# Antibody variants against a Bacillota PLAT domain-containing protein

The target is a PLAT domain-containing protein from Bacillota, possibly a single domain of it.

Target sequence: MSAILPQINDQFYFIDKLVVIVKVFLNFQLAKVRYILSVETFIVDINVLKLDADYSSSISIKLLGVEGS

Starting antibody Fv, numbered sequentially along each chain: VH: QVQLVQSGGEVKKPGASVKVSCKASGYTFTDYFFSWVRQAPGQGLEWMGWIFSDPGYKKYAQKVQGRVSMTIDTHTSTANMELRSLRSDDTAVYYCAKSIDREDDFYYSDVLKVWGQGTTVTVSS VL: DVVMTQSPLSLPVTLGQPASISCRSSQSLPELIAYISRSWFQQRPGQSPRRLIYKLSNLDSGVPDRFSGSGSGTDFTLKISRVEAEDVGVYYCMQVVGGTITFGGGTKVEIK

Predicted complex (target, then binder):
């Protein structure tokens, strides 16, 4: 129903693989993530993260409860 | 301490372009945002856009979309803002501002923490 | 587009007296988002803006504790408990929504 902020250790799909959110840049719609079995982190647009696996580049996640582009 | 030093003032004709640079000194964190804010004479603050350090994510204010370009040279710790097709109402002081990453926060929200001294751009014939 | 309405536009204050500046956002936000997205800035005559308050109510380092921020819903407020001569300037509220930064129109504080 309502959008939920990501919590520590939450997992999402980046394309077809699971990532763990390490840090959220709330005011900029960016996240620092890592793959499950990796220590290396990288930056993604939070809006490309999905709740389910998908090879499509189309994604919509309301992580902040705010509609926008 | 982090300090931002901007390039000097400029006088331009309508239709020209201007590039304003902003050099950060002091420690530079890996995750940071440069933002650009302008202020026309006697007016308030107007946000123009921001750019993230890597891989260069950016967002421009709708009013200047299509005329503005922002870049960061991470080797020199210098942000650049170019505004094209200048008009007289682009006359303003242009500020850069930088956020600072705080390692302890899972929810990072820092915005416009450190400001440059401003660069006056005058557009007149 | 989000509109930030700031009042008053001009605020003459007697030295040592309290001052209060209000800001209203045209957009309703969830409480946590409103908390993290709202800041206040001071611009002294001839100077660059300086951030005073972030996350609605947190004082930035080096900012005197006579400044305070608060708010709820669409409204948030900056207060100065006892105005000093160095507090002369223009004050701006600011909100970030979806990566878009919006400033209020400013409030000019003067000693009368």
């Amino acid at each position: 129903m309502s959008a939920i902020l990501p919590q520590i250790n939450d997992q999402f799909y980046f394309i077809d693989k699971l990532v763990v959110i390490v840090k959220v840049f709330l005011n900029f719609q960016l996240a620092k993530v890592r793959y499950i079995l990796s220590v290396e982190t990288f930056i993604v647009d939070i809006n490309v993260l999905k709740l389910d696996a998908d090879y499509s580049s189309s994604i919509s996640i309301k992580l902040l409860g705010v509609e926008g582009s | 301490q982090v300090q931002l030093v901007q390039s000097g003032g400029e006088v331009k004709k309508p239709g020209a372009s201007v590039k304003v640079s902003c050099k950060a000194s002091g420690y530079t964190f890996t995750d940071y945002f440069f933002s650009w804010v302008r202020q026309a004479p006697g007016q308030g603050l107007e946000w123009m856009g921001w750019i993230f350090s890597d891989p260069g994510y950016k967002k421009y204010a709708q009013k200047v979309q299509g005329r503005v370009s922002m870049t960061i040279d991470t080797h020199t710790s210098t942000a650049n803002m170019e505004l094209r097709s200048l008009r007289s109402d682009d006359t303003a002081v242009y500020y850069c501002a930088k956020s600072i990453d705080r390692e302890d926060d899972f929810y990072y929200s820092d915005v416009l923490k450190v400001w440059g001294q401003g660069t006056t751009v005058t557009v007149s014939s | 587009d989000v509109v930030m309405t700031q009042s008053p536009l001009s605020l003459p204050v007697t030295l040592g007296q309290p001052a209060s500046i209000s800001c209203r956002s045209s957009q309703s936000l969830p409480e946590l988002i409103a908390y993290i997205s709202r800041s206040w800035f001071q611009q002294r005559p001839g100077q660059s803006p300086r951030r005073l308050i972030y996350k609605l109510s947190n004082l930035d380092s080096g900012v005197p504790d006579r400044f305070s921020g608060s708010g709820s819903g669409t409204d948030f407020t900056l207060k100065i408990s006892r105005v000093e001569a160095e507090d002369v300037g223009v004050y701006y509220c600011m909100q970030v929504v979806g990566g878009t930064i919006t400033f209020g129109g400013g409030t000019k504080v003067e000693i009368k």

Every structure and binding outcome described here is predicted, and none has been measured.

## The loops along the target's central stretch

The first step, serine in place of light Gly99, is predicted to be neutral. Glycine makes a backbone hydrogen bond with target Asn27, whereas serine rests against target Phe28. One contact replaces another, and the starting design remains the current lead.

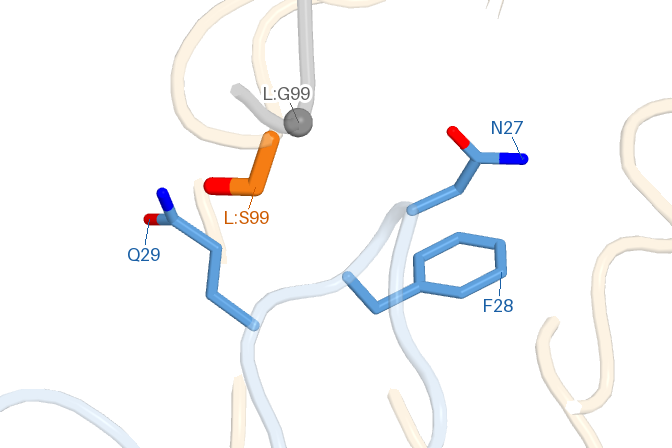
Serine in place of light Gly99 near target Asn27, Phe28 and Gln29, with the old side chain gray, the new one orange and target residues blue. Throughout, dashed lines are the polar contacts of just the one model drawn; some don't hold up in repeat predictions, and the text doesn't count them.

Methionine in place of heavy Tyr107, with phenylalanine in place of light Leu32, is predicted to be tolerated. Methionine gives up tyrosine's hydrogen bonds to target Pro6 and Gln7 and lies against Val24 and Leu26. Phenylalanine keeps target Leu5 and also reaches Leu26, which may compensate. Neither change is kept.

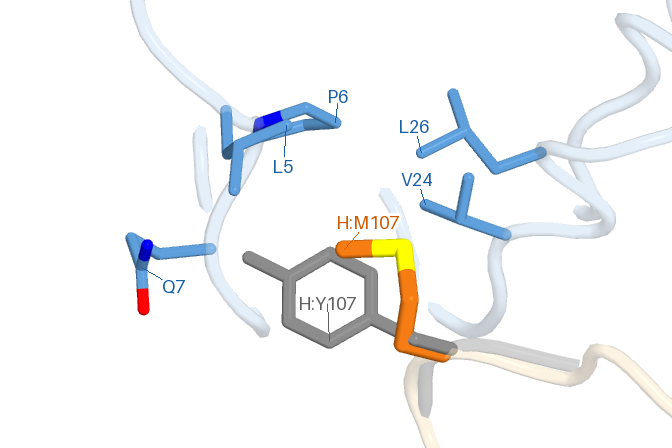
Methionine in place of heavy Tyr107, with target Leu5, Pro6, Gln7, Val24 and Leu26.

Leucine in place of heavy Asp31, serine in place of heavy Phe33 and isoleucine in place of light Val96 together give a predicted loss. The salt bridge to target Lys32 disappears, and the small serine retains target Phe28 but not Phe25 or Leu30. Isoleucine meets target Asn27 as valine does, so the heavy-chain changes are the likelier cause.

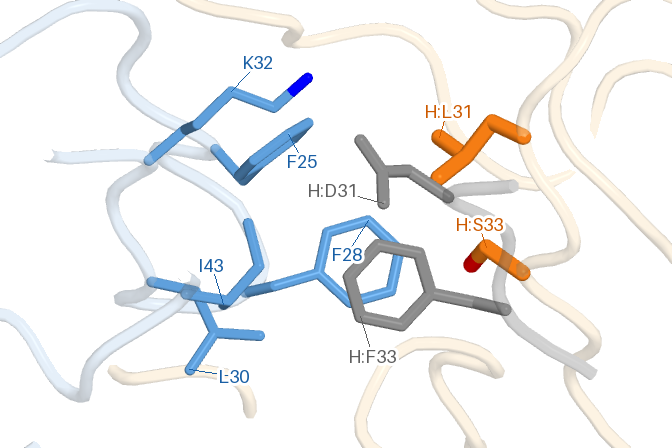
Serine and leucine in place of heavy Phe33 and Asp31, with target Phe25, Phe28, Leu30 and Lys32.

Glutamate in place of heavy Asp101 and histidine in place of heavy Tyr108 leave predicted binding about level. Glutamate preserves the salt bridge to target Lys23. Histidine keeps target Phe25 and the backbone hydrogen bond with Val24, but loses the packing on Lys23 and the bond with Leu26. The starting design still stands.

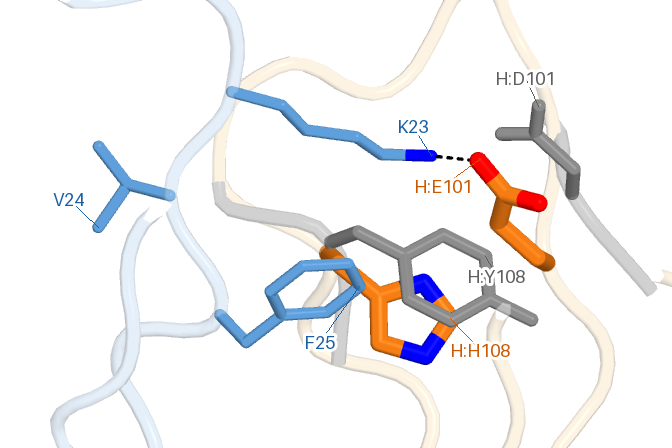
Histidine and glutamate in place of heavy Tyr108 and Asp101, with target Lys23, Val24 and Phe25.

## The light chain beside target Leu26 and Phe28

Phenylalanine in place of light Ile101 brings a predicted gain. Isoleucine has no stable contact with the target, while the longer aromatic side chain reaches target Phe28, plausibly burying more of that ring. Elsewhere, heavy Tyr57 shifts its hydrogen bond from the backbone of target Asp45 to that of Ile43. This variant becomes the current lead.

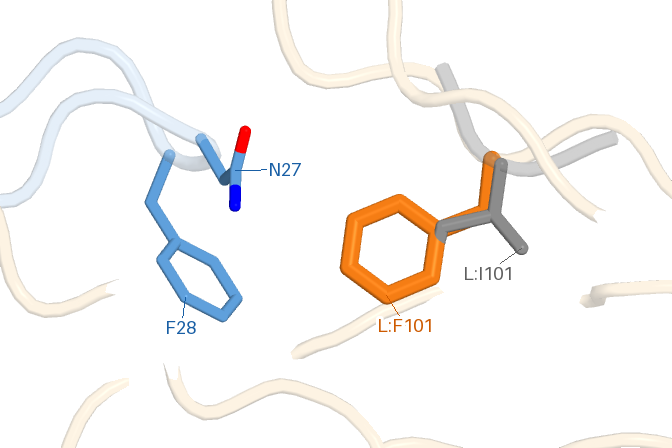
Phenylalanine in place of light Ile101, with target Asn27 and Phe28.

Phenylalanine in place of light Leu32 and serine in place of light Gly99 are predicted to be beneficial, and both are carried forward. The ring spans target Leu5 and Leu26, and serine adds contact with target Phe28. Backbone hydrogen bonds also form from heavy Tyr108 to target Leu26 and from light Ile36 to target Asn27. Both changes appeared in earlier neutral steps, so their value may depend on context.

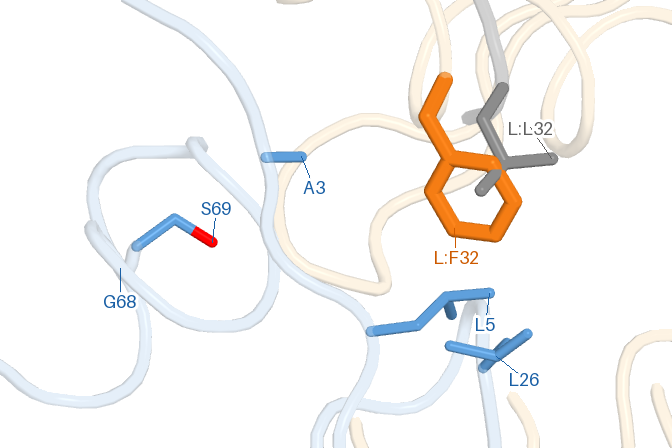
Phenylalanine in place of light Leu32, with target Ala3, Leu5 and Leu26.

## The heavy-chain aromatic residues

With serine in place of heavy Asp31, leucine in place of heavy Phe106 and histidine in place of heavy Tyr107, the antibody is expected to be a weaker binder. Phe106 lies across target Pro6 to Ile8 and Ile21 to Val24; leucine keeps only Ile8 and the backbone bond with Val24. Histidine trades tyrosine's contacts for target Ile8, and serine loses target Phe25 and Lys32. Any of these losses could contribute.

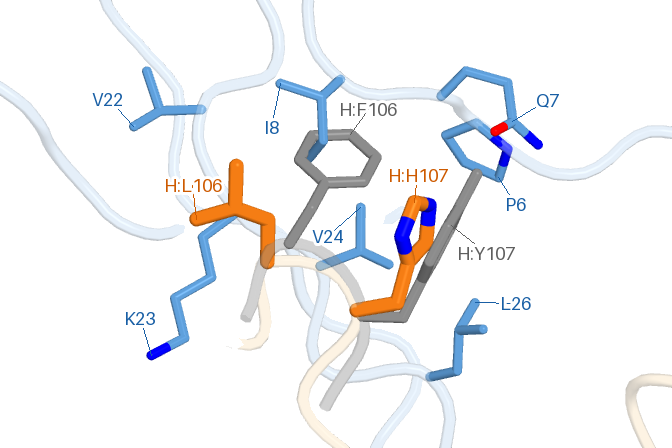
Leucine and histidine in place of heavy Phe106 and Tyr107, with target Pro6 to Ile8 and Val22 to Val24.

Tyrosine in place of heavy Phe33 is predicted to be severely damaging. Phenylalanine sits among target Phe25, Phe28 and Leu30, but tyrosine holds only Phe28, and the backbone bonds gained in the current lead vanish. This hydrophobic cluster seems to have neither room nor a partner for a hydroxyl group.

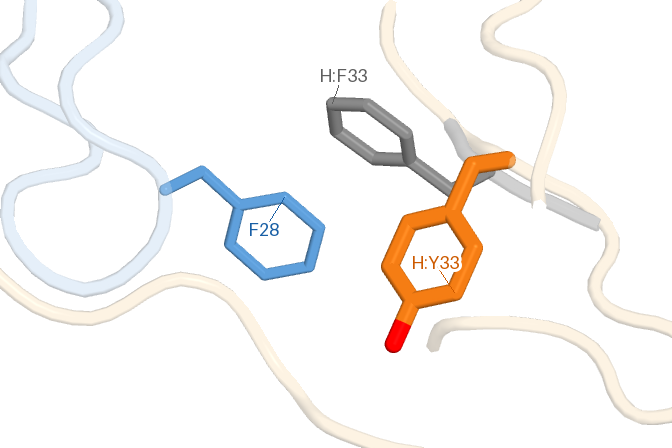
Tyrosine in place of heavy Phe33 beside target Phe28, with the old binder laid onto the new pose.

Tryptophan in place of heavy Phe52, with isoleucine in place of light Phe101, produces a large predicted loss. Tryptophan keeps target Phe25 and Ile43 but misses Leu30, and isoleucine no longer reaches target Phe28. Heavy Tyr108 also loses its backbone bond with target Val24. The bulkier ring may disturb the fit, though the reversal of an earlier gain confounds that reading.

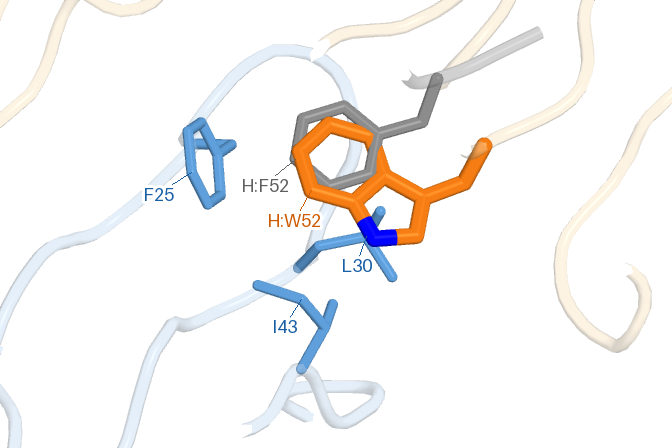
Tryptophan in place of heavy Phe52, with target Phe25, Leu30 and Ile43.

Phenylalanine in place of heavy Tyr57 is predicted to be neutral and is not adopted here. The hydrogen bond to the backbone of target Ile43 goes, while the ring stays against Leu30 and Ile43 and adds Val44. The hydroxyl appears dispensable.

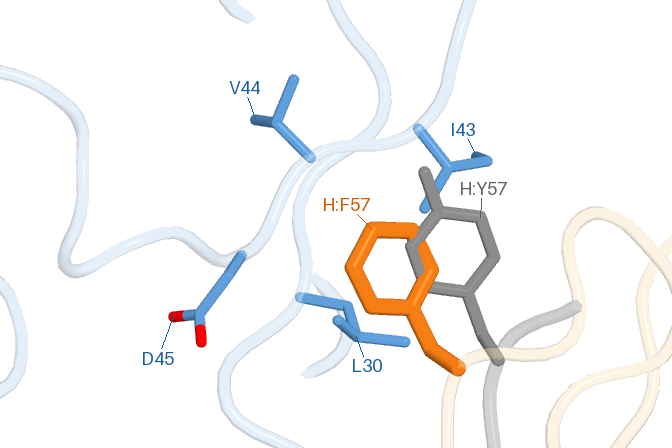
Phenylalanine in place of heavy Tyr57, with target Leu30, Ile43, Val44 and Asp45.

## The edges of the interface

Glutamine in place of light Ile33 makes no appreciable predicted difference. Both side chains only graze target Ala3, so the polar replacement has little to disrupt. The current lead stays.

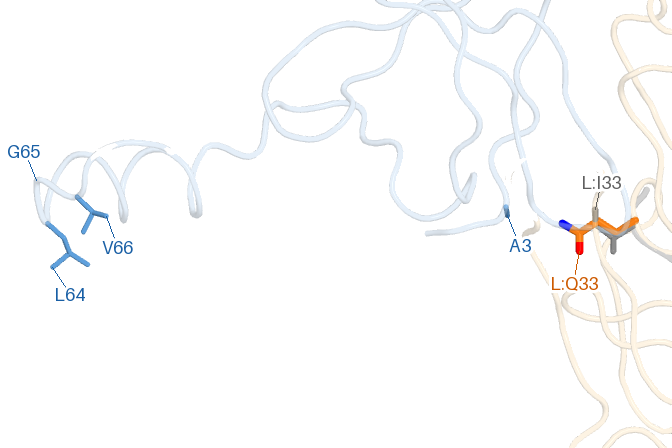
Glutamine in place of light Ile33, with target Ala3, Leu64, Gly65 and Val66.

Serine in place of heavy Arg102 is predicted to be tolerated, without displacing the current lead. Arginine merely brushes target Lys23 and serine makes no lasting contact, suggesting that this positive charge contributes little.

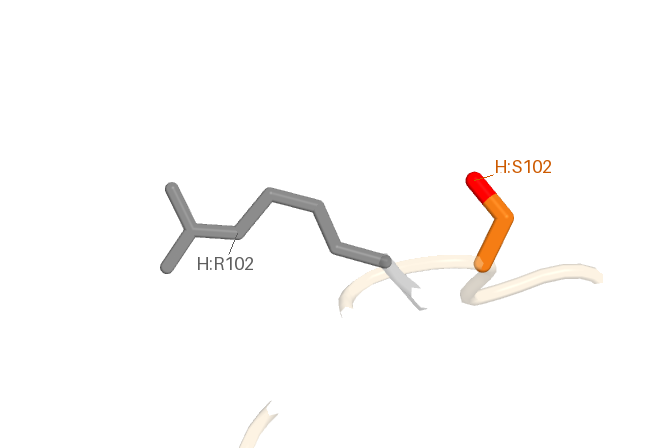
Serine in place of heavy Arg102, with no target residue near enough to be drawn.

## The surroundings of target Phe28 and Leu30

Serine in place of heavy Tyr57 and alanine in place of light Ser99 are predicted to be strongly deleterious. Serine touches target Ile43 but loses Leu30 and the hydrogen bond, while alanine contacts target Leu30 instead of Phe28. Backbone bonds to target Leu26 and Asn27 also break. Since phenylalanine is tolerated at heavy 57, removing the ring is a plausible cause, but the changes are not separated.

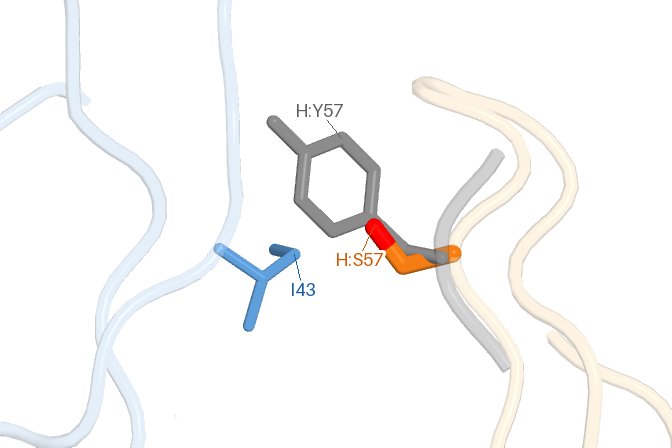
Serine in place of heavy Tyr57 beside target Ile43, with the old binder laid onto the new pose.

A predicted loss follows from leucine in place of heavy Phe52 and glycine in place of light Ser99. Leucine reaches target Ile43 but neither Phe25 nor Leu30, and glycine only skims target Phe28. Like tryptophan, leucine fails to bridge the patch that phenylalanine covers, although the glycine may share responsibility.

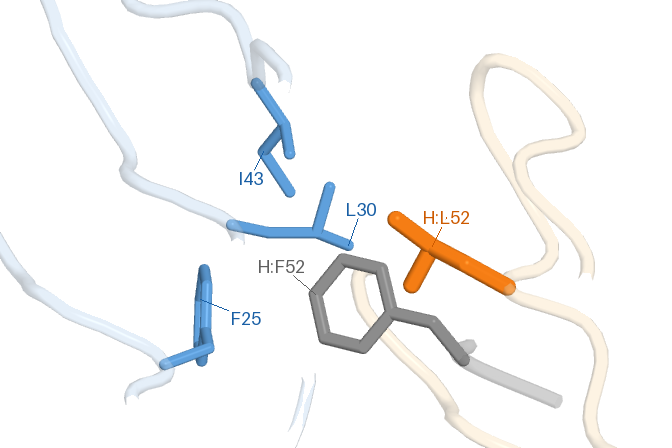
Leucine in place of heavy Phe52, with target Phe25, Leu30 and Ile43.

Asparagine in place of light Phe101 is predicted to be neutral, and phenylalanine is retained. The contact with target Phe28 disappears, and the salt bridge from heavy Asp101 to target Lys23 returns. The contacts do not clearly explain this tolerance, but the ring that accompanied an earlier gain seems inessential in the current lead.

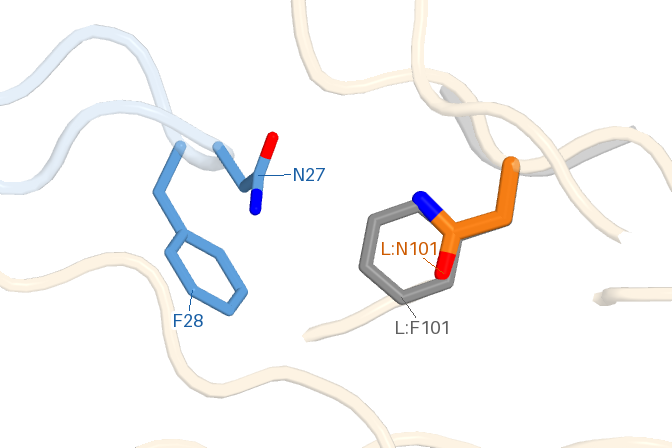
Asparagine in place of light Phe101, with target Asn27 and Phe28.

Arginine in place of heavy Val111, tryptophan in place of light Ile33 and glutamate in place of light Ser99 yield what is expected to be a much weaker binder. Each makes new contacts: arginine with the backbone of target Leu26, tryptophan with target Leu26, Asn27 and Leu63 to Gly65, and glutamate with target Asn27 and Gln29. However, target Asn27 loses its packing against heavy 111 and its hydrogen bonds from heavy Ser109 and light Ile36. Crowding, or charge beside target Phe28, may outweigh the additions.

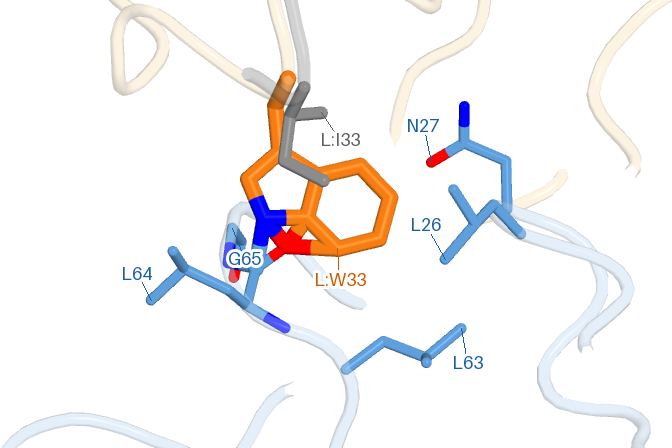
Tryptophan in place of light Ile33, with target Leu26, Asn27 and Leu63 to Gly65, the old binder laid onto the new pose.

## Heavy CDR2 and light CDR1

Glutamate in place of heavy Asp54, threonine in place of light Ile36 and leucine in place of light Gly98 are predicted to be tolerated, and none is kept. Glutamate makes firmer contact with target Ile43, while leucine, like glycine, hardly meets target Gln29. Threonine preserves both the contact with target Leu26 and the hydrogen bond to Asn27, which uses the binder's backbone.

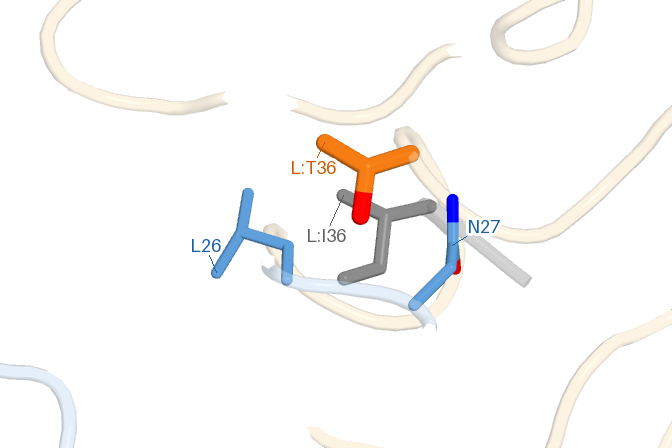
Threonine in place of light Ile36, with target Leu26 and Asn27.

Phenylalanine in place of heavy Tyr57, glutamine in place of heavy Ile100 and histidine in place of light Ile36 are predicted to be advantageous, and all are carried forward. Phenylalanine again exchanges a hydrogen bond for contact with target Val44, a trade that was neutral alone. Histidine keeps isoleucine's contacts with target Leu26 and Asn27, and neither residue at heavy 100 steadily touches the target. The contacts leave this gain unexplained.

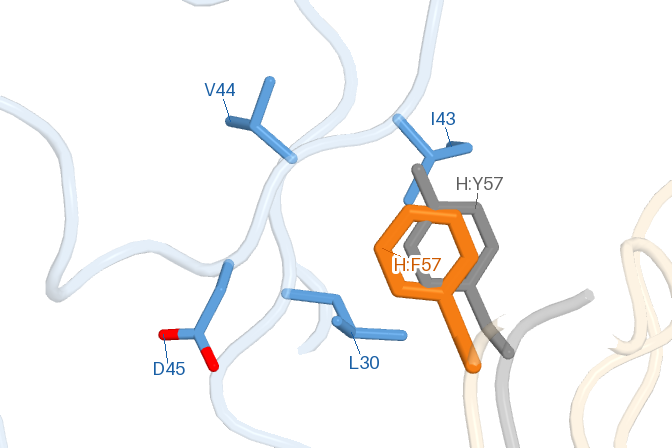
Phenylalanine in place of heavy Tyr57, with target Leu30, Ile43, Val44 and Asp45.

## What the target wants from a binder

The best design overall carries heavy Phe57 and Gln100 with light Phe32, His36, Ser99 and Phe101. It is expected to be a much stronger binder than the starting antibody, and its interface is predicted with confidence.

Final sequence: VH: QVQLVQSGGEVKKPGASVKVSCKASGYTFTDYFFSWVRQAPGQGLEWMGWIFSDPGFKKYAQKVQGRVSMTIDTHTSTANMELRSLRSDDTAVYYCAKSQDREDDFYYSDVLKVWGQGTTVTVSS VL: DVVMTQSPLSLPVTLGQPASISCRSSQSLPEFIAYHSRSWFQQRPGQSPRRLIYKLSNLDSGVPDRFSGSGSGTDFTLKISRVEAEDVGVYYCMQVVGSTFTFGGGTKVEIK

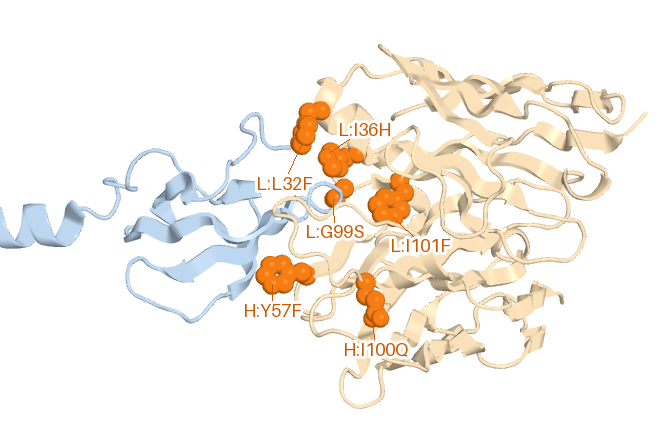
The final complex, with the target pale blue, the binder pale orange and side chains that differ from the start as orange spheres.

The predictions favor aromatic cover for the hydrophobic patch of target Phe25, Phe28, Leu30 and Ile43. That means phenylalanine at heavy 33 and 52, and phenylalanine or tyrosine at heavy 57, alongside the untested heavy Trp50. They also favor keeping heavy Phe106 to Ser109 along target Val24 to Asn27, where backbone hydrogen bonds accompany ring packing, and heavy Asp31 opposite target Lys32.

On the light chain, the favored combination is phenylalanine at 32, over target Leu5 and Leu26, with serine at 99 beside target Phe28. Light 101 accepts phenylalanine or asparagine, and light 36 and heavy 102 also allow variation.

The clearest change to avoid is a hydroxyl on the ring at heavy 33. Evidence from combined changes also argues against shrinking the heavy-chain aromatics at 33, 52, 57 and 106, enlarging heavy 52, or placing bulky and charged residues around target Asn27 and Phe28.